Client: The target is a RusA family crossover junction endodeoxyribonuclease from Novosphingobium umbonatum: MATTSKMKPQPAQPKVATTLTGTMTSKHEITFFLPFAPIPSPRPQARVIGKFASFYMPKAYMDWKRAVADYVYQQVQHTPSELLEAPVEVTAEYIVTPPKTTKLSFPKPDLDNYEKSLLDALSMATTIWKDDTQVHQMLSSKRWAAEGEETGMSVRLIFGR

The starting minibinder is: NPAKPDVIFEFEFKFSLGGKPYISLASVKIPESDPDRESKAQKEFDKAMADIQKIIDDYNANQ

Where do they meet?

Consultant: The binder's first strand pairs with the target strand running from about T21 to T31, and its helix covers target L20 and M24. Its second strand follows the target's N-terminal tail, while its own N-terminus lies near target V76. Every structure and binding effect here is a computed prediction, not a measurement.

Client: What does K29N do in the binder's second strand?

Consultant: It is predicted to destabilize the complex greatly. The lysine forms a salt bridge with target E29 and a backbone hydrogen bond with target A2. Asparagine keeps only a hydrogen bond to E29, so the lost charge pairing may matter. The starting design remains the parent sequence.

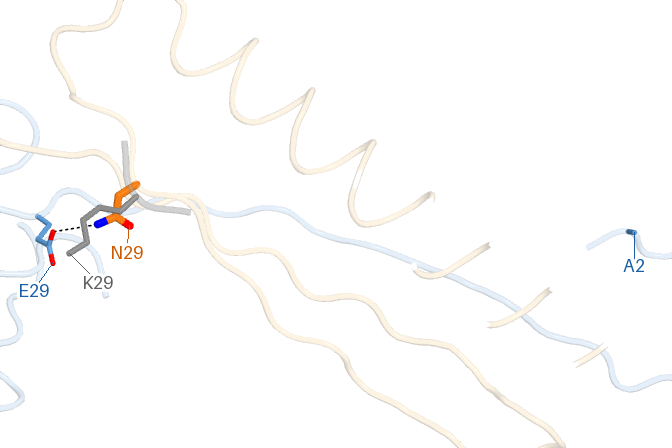
K29N beside target A2 and E29, with the old side chain gray, the new one orange and target residues blue. In every panel, a dashed line is a polar contact in that particular model; the discussion ignores those that don't recur across predictions.

Client: How about E10F, L25S, Q42N and E44Q together?

Consultant: This mutant is far less likely to bind, by the model, and has no reliable placement on the target. In the parent, binder E10 pairs with target K27, L25 bonds to the backbone of target K6, Q42 grazes target M24 and E44 rests against target M1. No single replacement can be blamed.

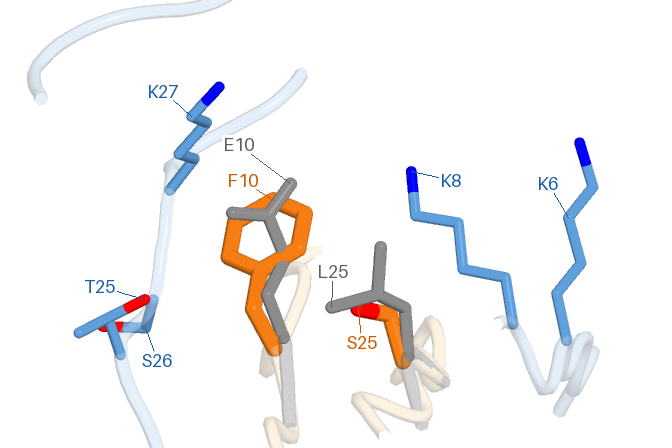
E10F and L25S laid onto the parent's pose, near target K6, K8, T25, S26 and K27.

Client: And S27R, in the second strand?

Consultant: A much weaker binder is expected. Serine makes a backbone hydrogen bond and an additional hydrogen bond to target T4, whereas arginine keeps only the backbone one. A small hydroxyl side chain may fit better here, and new contacts elsewhere with target T3 and Q13 do not compensate.

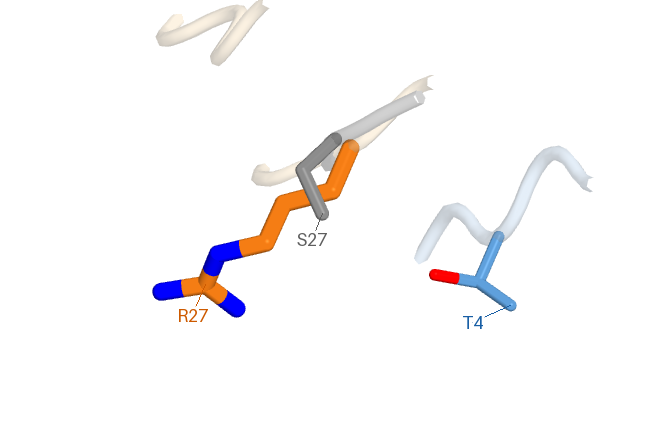
S27R next to target T4.

Client: What happens with E10D, in the first strand?

Consultant: Predicted stability is about the same. Aspartate preserves the backbone bond to target T25 and the salt bridge to target K27. The shorter side chain no longer lies against K27, but binder I8 now does. Either acid seems adequate, and the parent keeps E10.

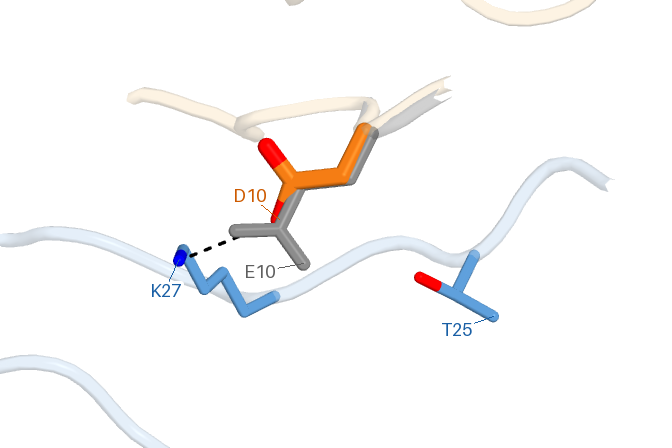
E10D with target T25 and K27.

Client: What about combining A26T, E44D, Q53E and I56F?

Consultant: The set is predicted to destabilize the complex severely, leaving no dependable bound arrangement. Originally, binder A26 touches target S5 and E44 touches target M1, while I56 and, faintly, Q53 meet target L20. Crowding by the larger side chains is possible, but the four effects cannot be separated.

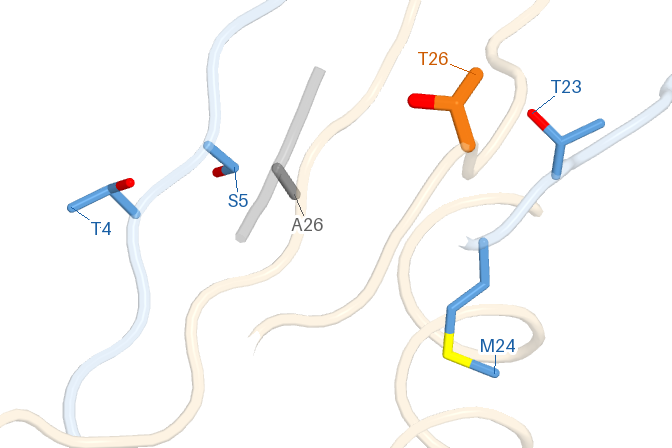
A26T superimposed on the parent's pose, with target T4, S5, T23 and M24.

Client: How does F15W fare?

Consultant: By the model, it is about as likely to bind as the parent. Phenylalanine, in the first strand, sits against target M7 and L20, and tryptophan retains only L20. The larger ring brings no apparent benefit, so F15 stays.

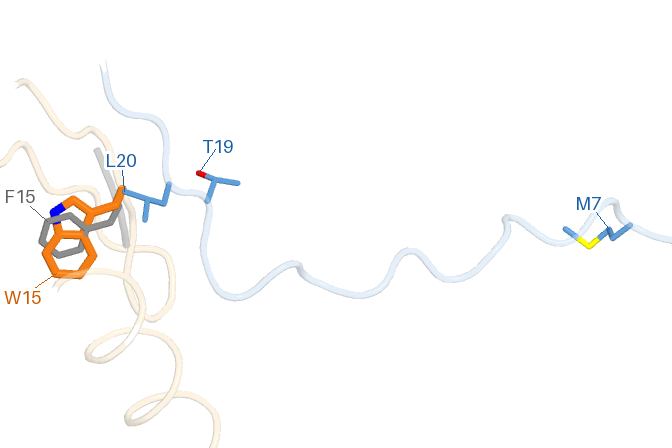
F15W among target M7, T19 and L20.

Client: And K4G, where the first strand begins?

Consultant: This mutant is expected to be a weaker binder. The backbone hydrogen bond to target T31 disappears, and neighboring binder A3 loses contact with target I30. Glycine's flexibility probably lets the end of the strand fray.

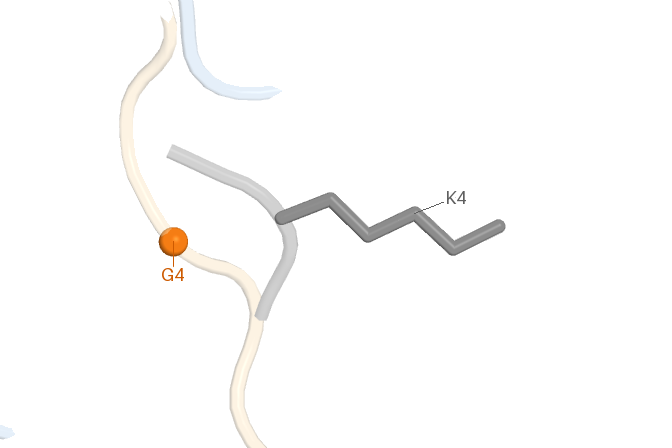
K4G with the old binder laid onto the new pose, and no target residue near enough to draw.

Client: What does K14E do, farther along that strand?

Consultant: Binding becomes far less likely, by the model. The backbone bond to target T21 survives, although distant binder A3 comes away from target I30. A negative charge may be unwelcome here, but the contacts do not explain so large an effect.

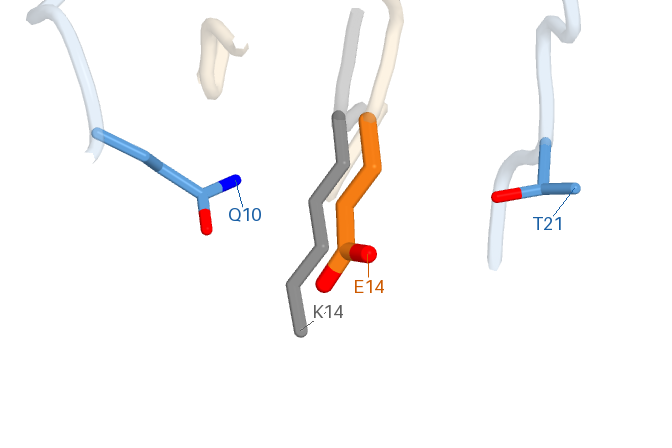
K14E near target Q10 and T21.

Client: And K14P at the same position?

Consultant: It is predicted to destabilize the complex sharply, and no convincing bound structure emerges. Lysine pairs with target T21 through its backbone. Proline lacks an amide hydrogen and restricts backbone shape, which plausibly disrupts the strand pairing.

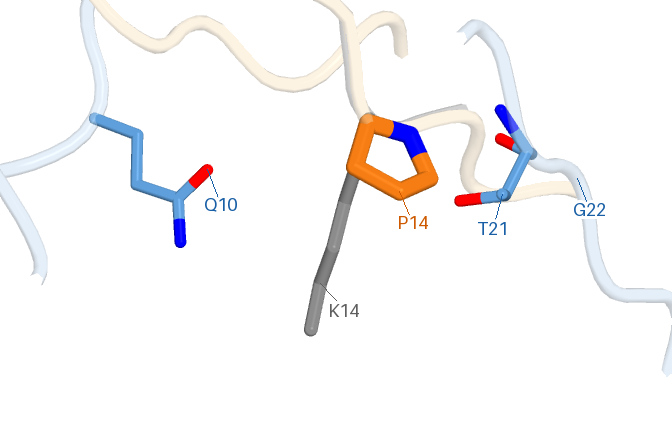
K14P placed on the parent's pose, with target Q10, T21 and G22.

Client: What about L25K, in the second strand?

Consultant: It is expected to be a stronger binder and becomes the parent sequence. Leucine's backbone bond to target K6 is lost, and lysine makes no lasting target contact. Elsewhere, binder K29 settles against target E29 and binder A3 leaves target I30. These shifts do not clearly explain the gain, but they suggest that the bond to K6 is dispensable.

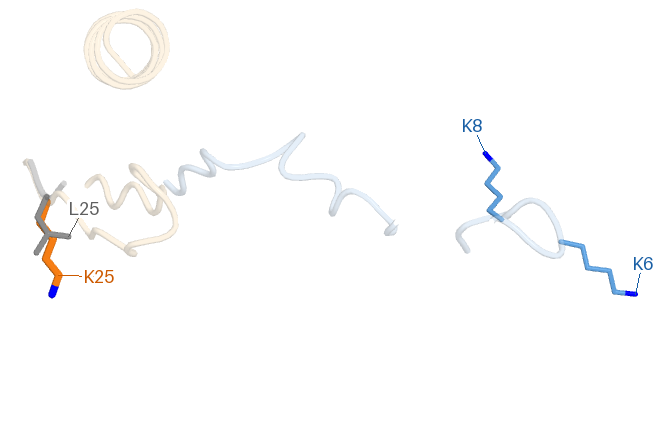
L25K near target K6 and K8.

Client: How does F9Y compare with that parent?

Consultant: Predicted stability barely changes. Both rings lie against target M24 and S26, so the added hydroxyl seems tolerated without helping. The mutant loses the bond from binder K4 to target T31 and the close packing of binder K29 on target E29. F9 is retained.

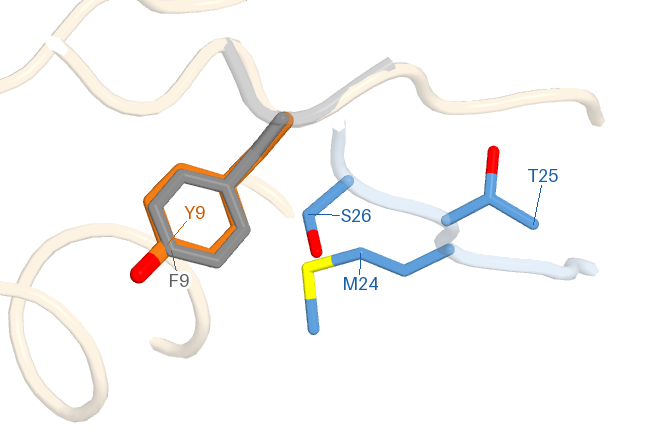
F9Y beside target M24, T25 and S26.

Client: What does K14R do?

Consultant: It is expected to bind about as well as the parent, which keeps lysine. The backbone bond to target T21 holds, and binder A3 regains target I30. Alongside the glutamate and proline results, this suggests a preference for a positive, strand-compatible residue, although no salt bridge accounts for it.

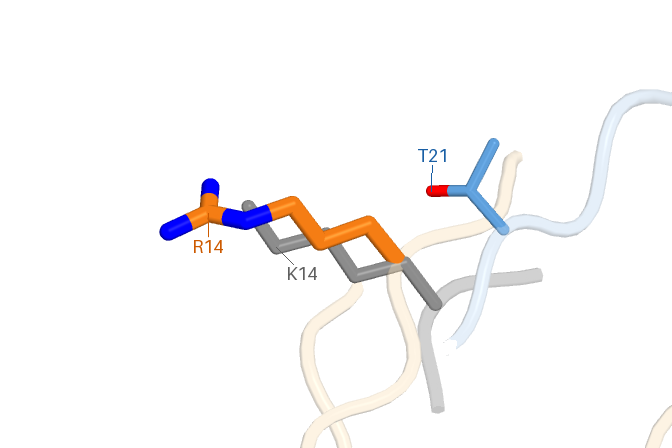
K14R next to target T21.

Client: And E10A?

Consultant: The model makes this mutant less likely to bind. Alanine maintains the backbone bond to target T25 but gives up both the packing and the salt bridge with target K27. Since aspartate is tolerated, the negative charge probably matters more than side-chain length.

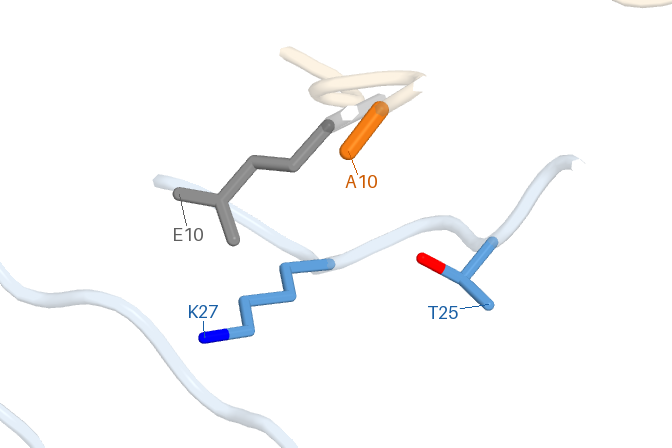
E10A with target T25 and K27.

Client: What comes of K4E, D6N, F13L and I56V together?

Consultant: They are predicted to stabilize the complex, and all four enter the parent sequence. Binder E4 keeps the backbone bond to target T31. Binder D6 places a negative charge near target E29, whereas N6 removes that repulsion and adds a hydrogen bond to the existing backbone pairing.

The smaller L13 only brushes target L20 to G22, and V56 in the helix gives up target L20 and barely reaches T19. Binder M49 gains contact with target G22, while binder E32 loses contacts with target H28 and Q77. Charge relief is a plausible contributor, but no replacement is tested alone.

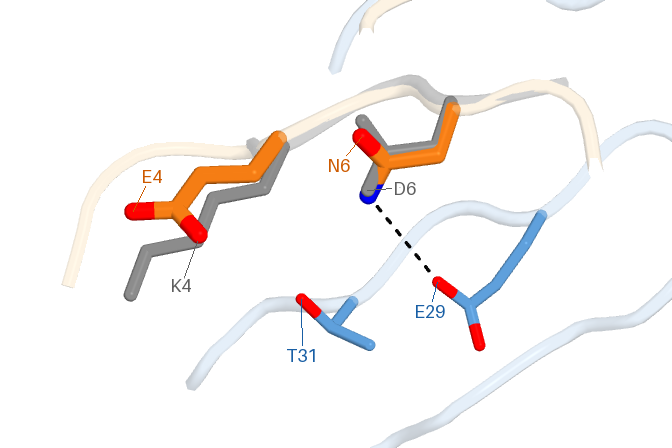
D6N and K4E alongside target E29 and T31.

Client: How about P5K?

Consultant: A stronger binder is expected, and this becomes the parent sequence. Proline touches target Q77, whereas lysine lies against target I30. Binder A3 now nestles against target F32 and Q75, with a backbone hydrogen bond to Q75. Removing proline's constraint may let the start of the strand seat more closely.

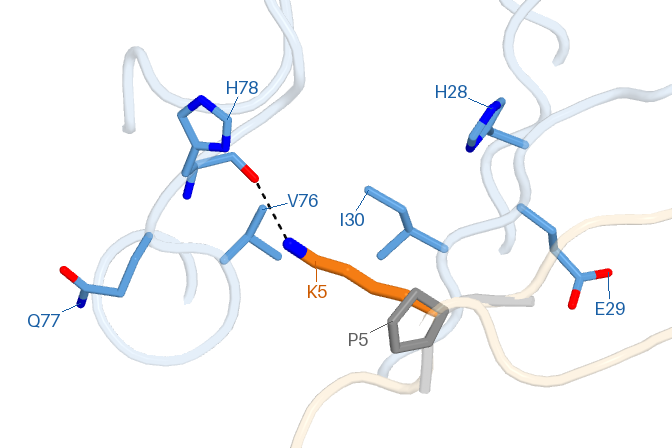
P5K amid target H28, E29, I30, V76, Q77 and H78.

Client: And N6M?

Consultant: The complex is predicted to be about equally stable, so N6 stays. Methionine keeps the backbone pairing with target E29 but loses the side-chain hydrogen bond, and binder S16 loses its backbone bond to target T19. Asparagine's extra bond therefore appears unnecessary, and either neutral residue serves.

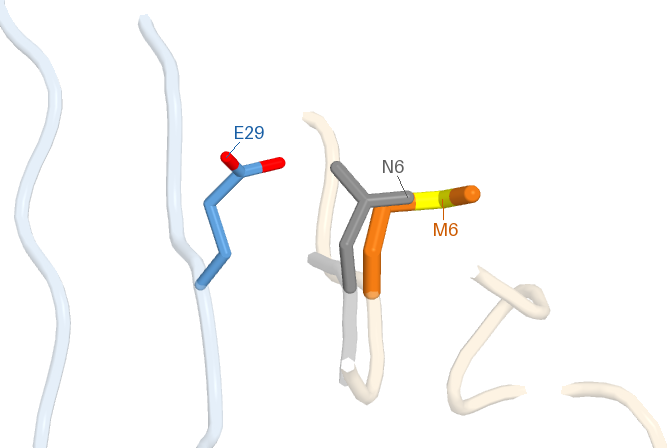
N6M beside target E29.

Client: Which design is best overall?

Consultant: The one carrying K4E, P5K, D6N, F13L, L25K and I56V. It is expected to be a much stronger binder than the start, and its interface is modelled with confidence. Its sequence is: NPAEKNVIFEFELKFSLGGKPYISKASVKIPESDPDRESKAQKEFDKAMADIQKIVDDYNANQ

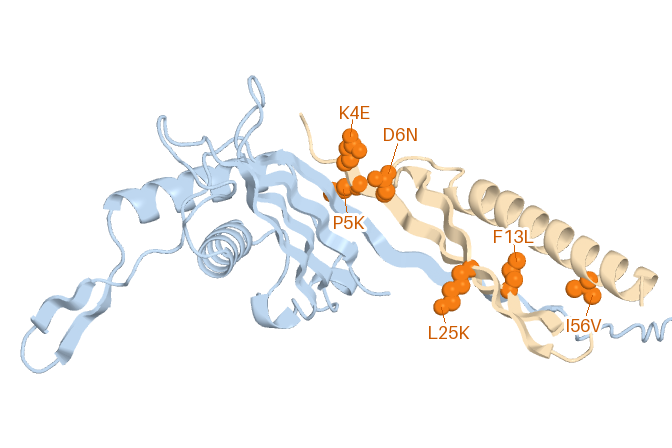
The final complex, with the target pale blue, the binder pale orange and side chains that differ from the start as orange spheres.

Client: So what does this target want from a binder?

Consultant: The predictions favor an unbroken partner strand, with the backbone at binder positions 4, 6, 8, 10, 12, 14 and 16 pairing along target T31 to T19. Hydrophobic side chains accompany it: binder F9, F11 and F45 cover target M24, and F15, M49 and I52 cover target L20. At the strand's start, binder K5 meets target I30, letting A3 reach target F32 and Q75.

They also favor an acid at binder position 10 facing target K27, lysine at 29 facing target E29, lysine or arginine at 14, and probably a neutral residue at 6. Lysine is preferred to leucine at 25, though most second-strand contacts with the target's tail are absent from the final model. The choices to avoid are glycine at 4, proline at 5 or 14, glutamate at 14, arginine at 27, and removing the charge at 10 or 29.